Scientist: The target is nitrate reductase from Pseudomonadota, possibly a single domain of it: MTQARKNGQDLFSHELTLIDWIMKDPIRMRALTLIRDLNLPQGMIAAGFVRNLVWDRLHGYEQGRALTDIDVIYFEPNDTSVEADKAYEMKLKALAPELPWSVKNQARMHIRNGDPSYGSSLDAMSYWPEQETAVGVYLQQELTVVSAFGFDSLFLLKLTPNPKRDFELFEARVAQKSWLTYYPKLEIS

The starting minibinder is: QAVRYRRVRDGSGNPVYIFSVRSYEELLRMMEAYRRLKANGLLSEETARRFFDELDEEEARRRRRRR

Modelled complex:
Amino acid sequence: MTQARKNGQDLFSHELTLIDWIMKDPIRMRALTLIRDLNLPQGMIAAGFVRNLVWDRLHGYEQGRALTDIDVIYFEPNDTSVEADKAYEMKLKALAPELPWSVKNQARMHIRNGDPSYGSSLDAMSYWPEQETAVGVYLQQELTVVSAFGFDSLFLLKLTPNPKRDFELFEARVAQKSWLTYYPKLEIS
Amino acid sequence: QAVRYRRVRDGSGNPVYIFSVRSYEELLRMMEAYRRLKANGLLSEETARRFFDELDEEEARRRRRRR
């Protein structure tokens, strides 16, 4: 299985499918357009925005669940204030108050997380508790999907702890989010 | 134009997986090419990259004509 995938038998199929699903989702495309217009450095929408779409589609959930948050991340080391995050959140809430915006500058998050200083939004994502949560998407001239660990385990419906993070945090998040109840095809890897 | 699919390392040495599409029309052409290459046993990293390179050249020519 792994060797066949390295030989290109599944090359790009997950990425193409994911982009197709995002482009056909008017709520997600609206969110991406709004954050594009903010020109956030290394800005993207991450985590459940991408992960839950895949899980919904692979479970056959026609409408999926309403998004409980829209995790906007960016990387600006020259202004790490919480006030800058709140200003972006207020701007987004004024444009689309029905969407549950959350904006976090990743250049500040290492302190809260107890990590070494991050070098980018993607570097910060590489420390997130589940490998399948470390995914994101942004729109500029092109629609771009990104991942710290690849998209294969996400499409295999795995929940994979990140070895850079305490396993107990992974367990607590799985339980708190009730992922195994709502998404019964998921398997802890 | 940057490579559409990258399994690279960022400035901190972390692997990064990136994939980009310009439009839904381009996505449909990519999906059709993928299906054809796979069905004929021709899908490989090289053939997929060649196809993506051809799309990039076509877009570059189109942009030059509009300018």

Every structure and outcome here reflects a computed prediction of the interface rather than a laboratory measurement.

The first step puts tyrosine in place of binder Arg22, which touches target Glu142, and asparagine in place of binder Leu27, which rests against target Leu16, Ile19 and Asp20. What happens?

Colleague: The pair is predicted to be strongly deleterious, and no reliable binding arrangement emerges. A polar amide probably suits that largely hydrophobic patch poorly, though either mutation could be responsible.

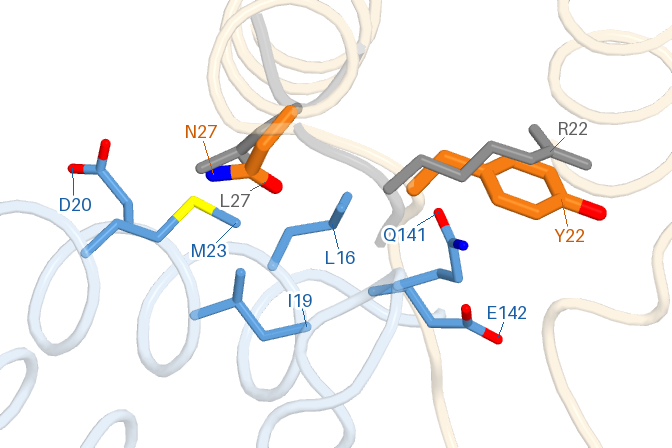
Asparagine in place of binder Leu27 and tyrosine in place of Arg22, with old side chains gray, new ones orange, and target residues, including Leu16, Ile19 and Glu142, blue. Throughout, dashed lines are the polar contacts of just the one model drawn; the description keeps to bonds found in a majority of the models.

Scientist: What about asparagine in place of binder Phe19 and leucine in place of Phe52? Both rings touch target Phe12, and the first also meets target Glu15, Leu16 and Ile19.

Colleague: That is computed to be highly unfavorable. The binder cannot be placed with confidence, plausibly because removing both rings strips nonpolar cover from around target Phe12.

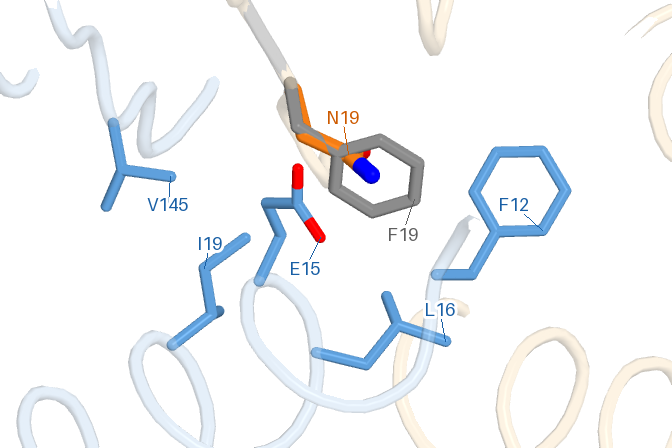
Asparagine in place of binder Phe19, near target Phe12, Leu16 and Ile19.

Scientist: Next is glycine in place of binder Tyr5, which touches target Phe12, with leucine in place of binder Met31, which meets target Leu16 and Asp20.

Colleague: This is predicted to be neutral, so the starting design remains the parent. Gly5 only grazes target Phe12, Leu31 keeps just target Leu16, and binder Ser12 loses its hydrogen bond to target Asp123. Neither original side chain appears essential.

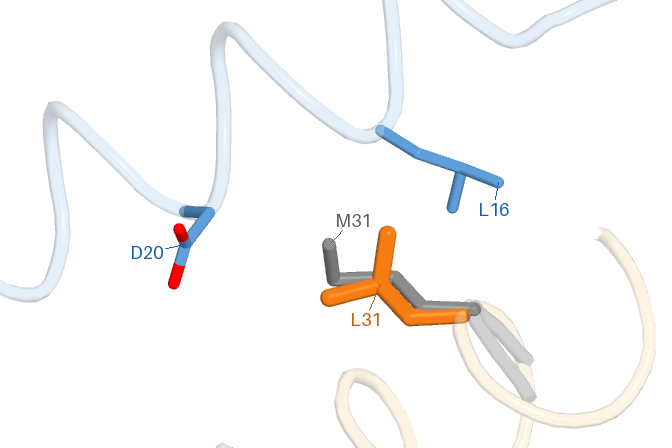
Leucine in place of binder Met31, beside target Leu16 and Asp20.

Scientist: And valine in place of binder Phe19, with tryptophan in place of Met31? Both old residues lean on target Leu16.

Colleague: They are expected to reduce affinity sharply, leaving no dependable complex. Valine may underfill the ring's space or tryptophan may crowd its neighbors, but this step cannot separate the two.

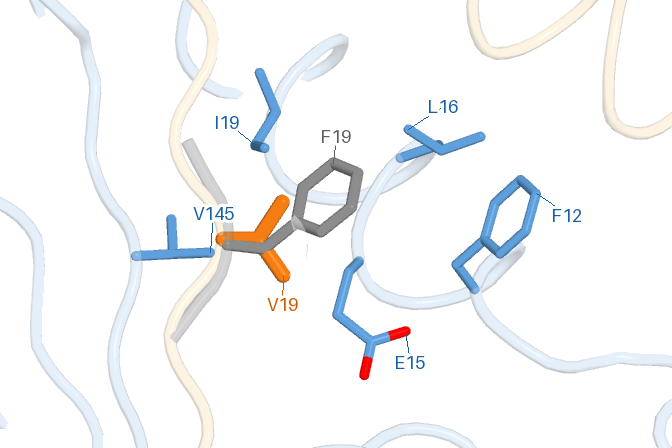
Valine in place of binder Phe19, near target Phe12, Leu16 and Ile19.

Scientist: Take isoleucine in place of binder Val21, which touches target Ile19 and Met23, and lysine in place of binder Ala48, which touches target Phe12.

Colleague: The combination is computed to be very unfavorable, and the binder's position becomes uncertain. A charge beside the target's ring could be costly to bury, and position 21 may have little spare room.

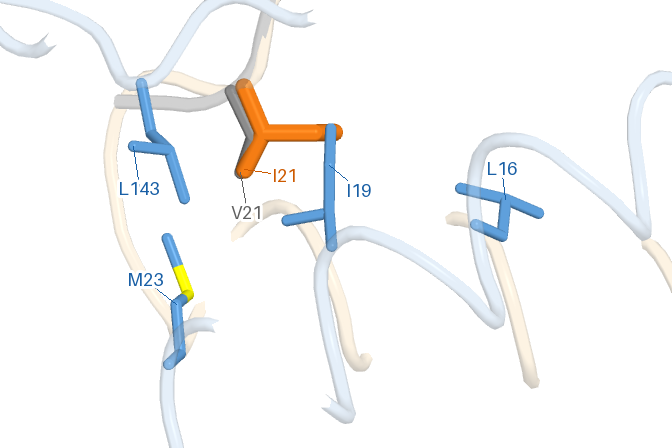
Isoleucine in place of binder Val21, near target Ile19, Met23 and Leu143.

Scientist: How about asparagine in place of binder Phe19 and tryptophan in place of Val21? Both contact target Ile19, and their backbones pair with target Val145 and Leu143, respectively.

Colleague: That is predicted to be severely deleterious, with no trustworthy placement. Losing one hydrophobic side chain while enlarging another may unseat the strand that pairs with the target.

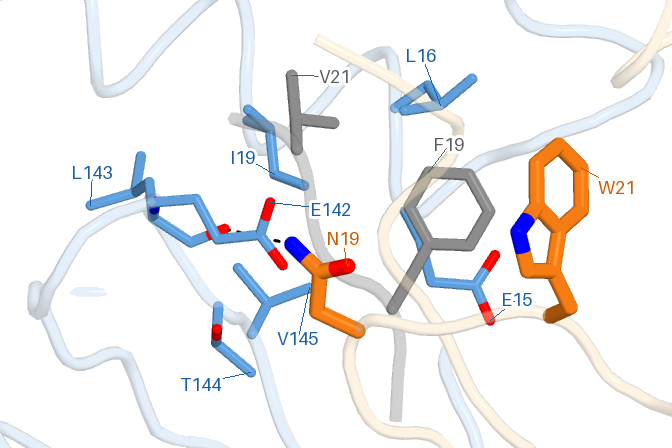
Asparagine in place of binder Phe19 and tryptophan in place of Val21, near target Ile19, Leu143 and Val145.

Scientist: Now consider lysine in place of binder Arg7, which has no persistent target contact, and leucine in place of Ala48, beside target Phe12.

Colleague: These are expected to enhance affinity, and this design becomes the parent. Leu48 reaches target Leu11 as well as Phe12, while binder Leu43 gains contact with target Gln9. Lys7 still has no lasting partner, so fuller hydrophobic packing is the likelier explanation, although it is not isolated.

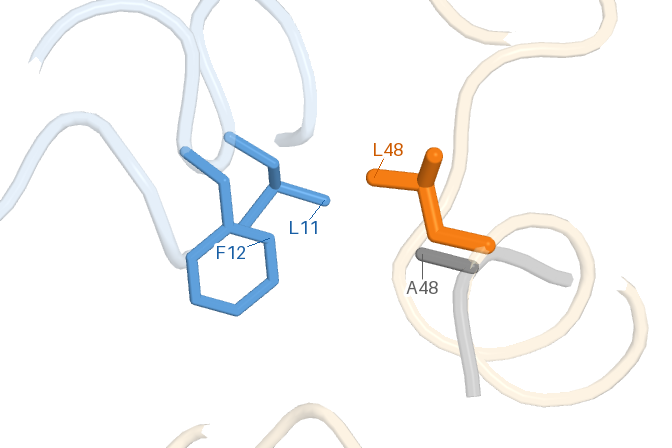
Leucine in place of binder Ala48, beside target Leu11 and Phe12.

Scientist: What follows from valine in place of binder Ala2, which lacks a regular partner, and isoleucine in place of Phe19, against target Phe12, Glu15, Leu16 and Ile19?

Colleague: The step is computed to be strongly unfavorable. Isoleucine keeps those neighbors and the backbone pairing, and Val2 brushes target Glu142. Among other shifts, binder Arg22 gains a salt bridge to target Glu142, while binder Tyr17, Ser20 and Tyr34 lose some packing. A branched side chain may not reproduce the flat ring's fit.

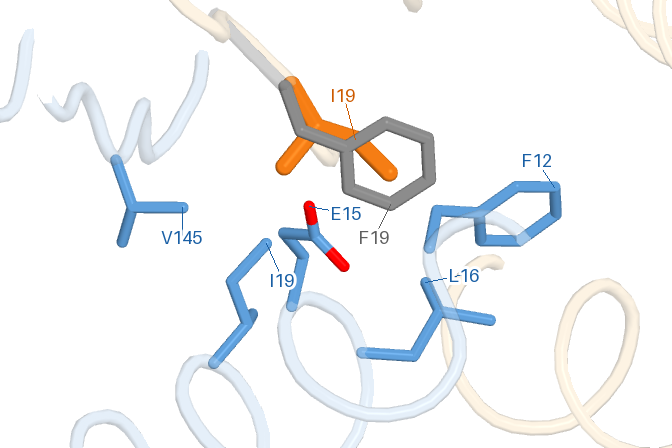
Isoleucine in place of binder Phe19, near target Phe12, Glu15, Leu16 and Ile19.

Scientist: Then comes glutamine in place of binder Arg22, beside target Glu142, and glutamate in place of binder Tyr34. That tyrosine hydrogen-bonds to target Gln9's backbone and touches target Asp10, Ser13 and Leu16.

Colleague: This is expected to reduce affinity. Gln22 keeps its neighbor. Glu34 hydrogen-bonds to the backbone of target Leu11, Phe12 and Ser13 but leaves Leu16. Those bonds may not repay the lost ring packing and the cost of partly burying a charge.

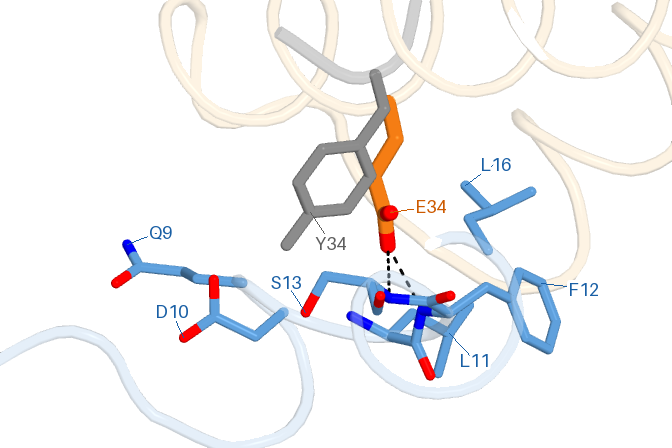
Glutamate in place of binder Tyr34, near target Leu11, Phe12, Ser13 and Leu16.

Scientist: Suppose the binder has arginine in place of Ser12, which hydrogen-bonds to target Asp123, and histidine in place of Tyr34, which contacts target Gln9, Asp10, Ser13 and Leu16.

Colleague: That is predicted to be beneficial, and both mutations join the parent. Arg12 forms a salt bridge with target Asp123 and a hydrogen bond to target Ser117's backbone. His34 keeps target Asp10 and Leu16 and bonds to target Leu11's backbone. Charge pairing and a compact polar ring could each contribute.

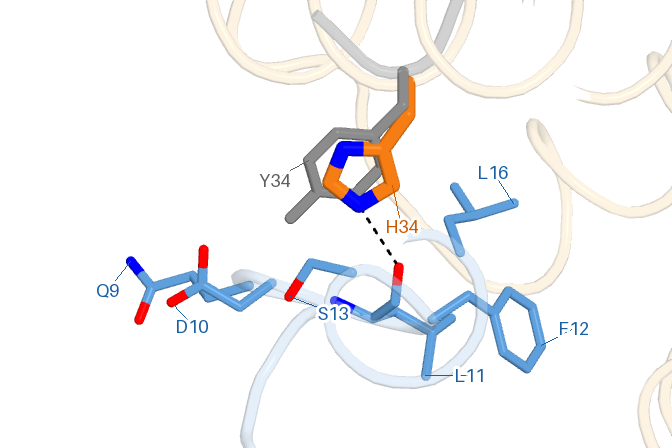
Histidine in place of binder Tyr34, near target Asp10, Leu11 and Leu16.

Scientist: What of methionine in place of binder Phe19, in the patch around target Phe12 and Leu16, with aspartate in place of binder Glu59, which makes no consistent contact?

Colleague: They are computed to be highly unfavorable. Methionine retains the ring's partners and Asp59 gains none, so the contacts do not explain it. Perhaps a flexible chain fills the space less well.

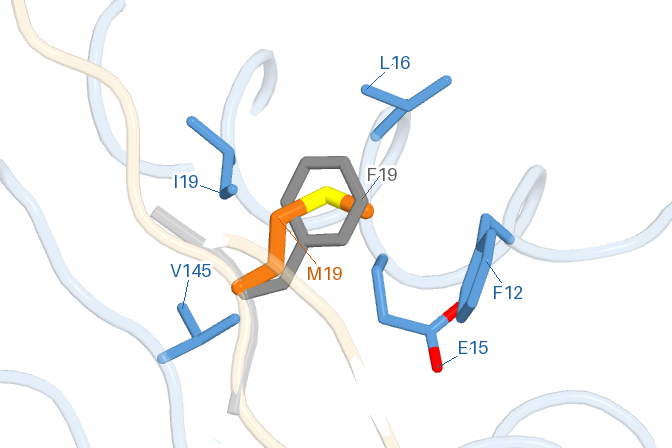
Methionine in place of binder Phe19, near target Phe12, Leu16 and Ile19.

Scientist: And phenylalanine in place of both binder Val21 and Met30? The valine touches target Ile19 and Met23, the methionine target Leu16.

Colleague: The pair is expected to reduce affinity greatly. Phe21 trades target Met23 for Leu16, which Phe30 also touches. Binder Leu27 loses target Leu16, and binder Ser20 loses its hydrogen bond to target Thr144, suggesting that the added bulk displaces neighbors.

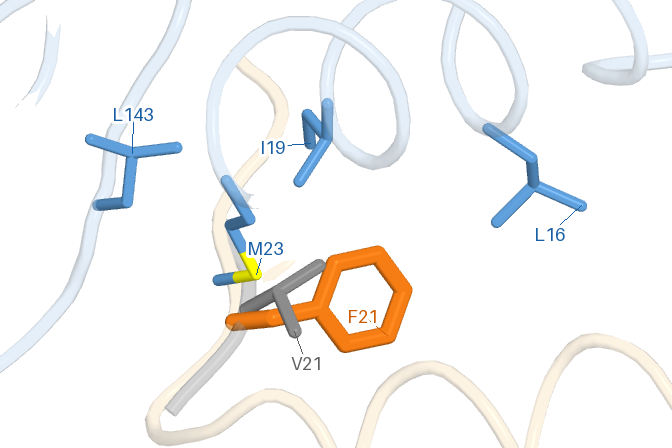
Phenylalanine in place of binder Val21, near target Leu16, Ile19 and Met23.

Scientist: Another step has methionine in place of binder Phe19, at the same target patch, with histidine in place of Glu26, which has no stable target partner.

Colleague: It is predicted to be strongly deleterious, and no convincing complex forms. Both methionine designs pair it with a mutation outside the contact surface, which points toward the missing ring as the cause.

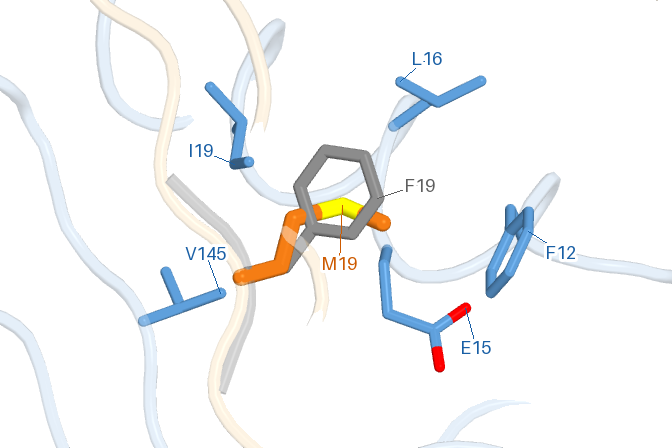
Methionine in place of binder Phe19, with target Phe12, Glu15, Leu16 and Val145.

Scientist: How about arginine back in place of binder Lys7, which lacks a regular contact, and isoleucine in place of Leu43, which lies against target Gln9 and Asp10?

Colleague: That is computed to be very unfavorable. Arg7 remains unengaged, Ile43 shifts to target Gly8, and binder His34 loses target Asp10. Branching nearer the backbone may spoil the fit against this target loop.

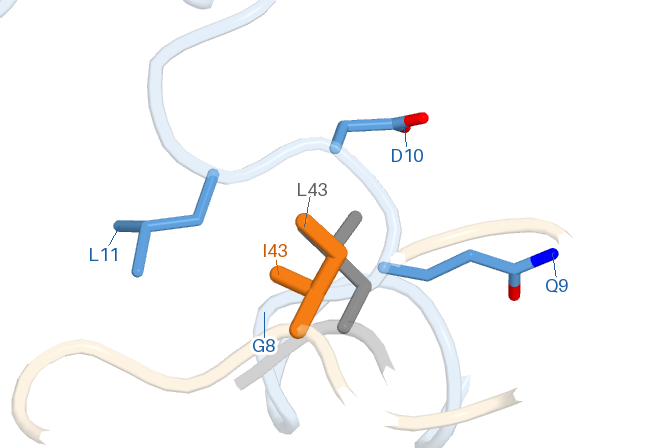
Isoleucine in place of binder Leu43, near target Gly8, Gln9 and Asp10.

Scientist: Consider asparagine in place of binder Ser20, which hydrogen-bonds to target Glu142 and Thr144, and glutamine in place of binder Leu43, beside target Gln9 and Asp10.

Colleague: These are expected to reduce affinity steeply. Asn20 touches the same residues without the hydrogen bonds. Gln43 bonds to the backbone of target Gln9 and Asp10 but loses packing against the latter. Either loss could outweigh the new bonds.

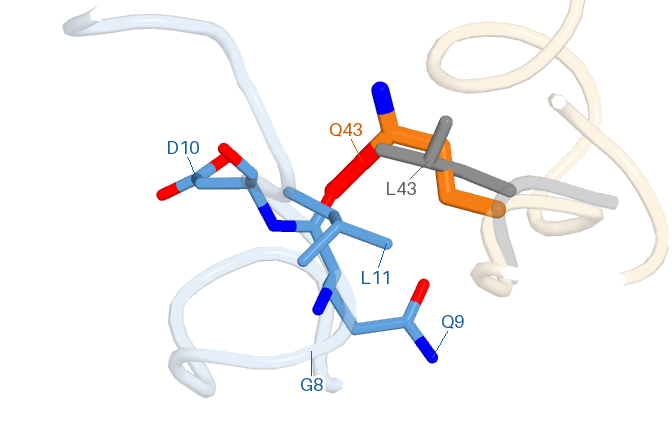
Glutamine in place of binder Leu43, near target Gln9, Asp10 and Leu11.

Scientist: Which design comes out best overall?

Colleague: The parent carrying Lys7, Arg12, His34 and Leu48. Together these mutations are computed to be highly favorable relative to the start, and the interface is confidently predicted.

Its sequence is: QAVRYRKVRDGRGNPVYIFSVRSYEELLRMMEAHRRLKANGLLSEETLRRFFDELDEEEARRRRRRR

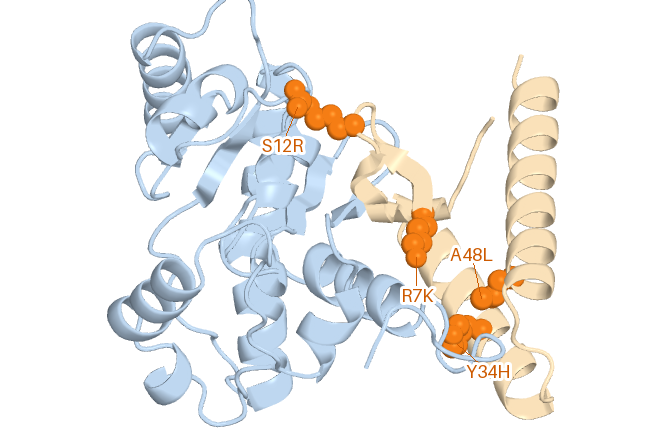
The whole final complex, with the target pale blue, the binder pale orange, and side chains that differ from the start as orange spheres.

Scientist: So what does this target want from a binder?

Colleague: The predictions favor a strand whose Tyr17, Phe19 and Val21 pair with the backbone of target Ser147, Val145 and Leu143. Along it, they prefer an aromatic ring at 19, a small hydroxyl at 20 and a compact hydrophobic residue at 21. Nonpolar binder residues at 27, 30, 48 and 52 cover target Leu11, Phe12, Leu16 and Ile19. At the edges, the favored design sets Leu43 and His34 against the loop around target Asp10, and a positive charge at 12 opposite target Asp123.

They argue against replacing binder Phe19, enlarging Val21, reshaping Leu43, or putting polar groups into the hydrophobic patch, while positions 5 and 31 look more tolerant. Because the mutations come in pairs, each single-position preference remains an inference.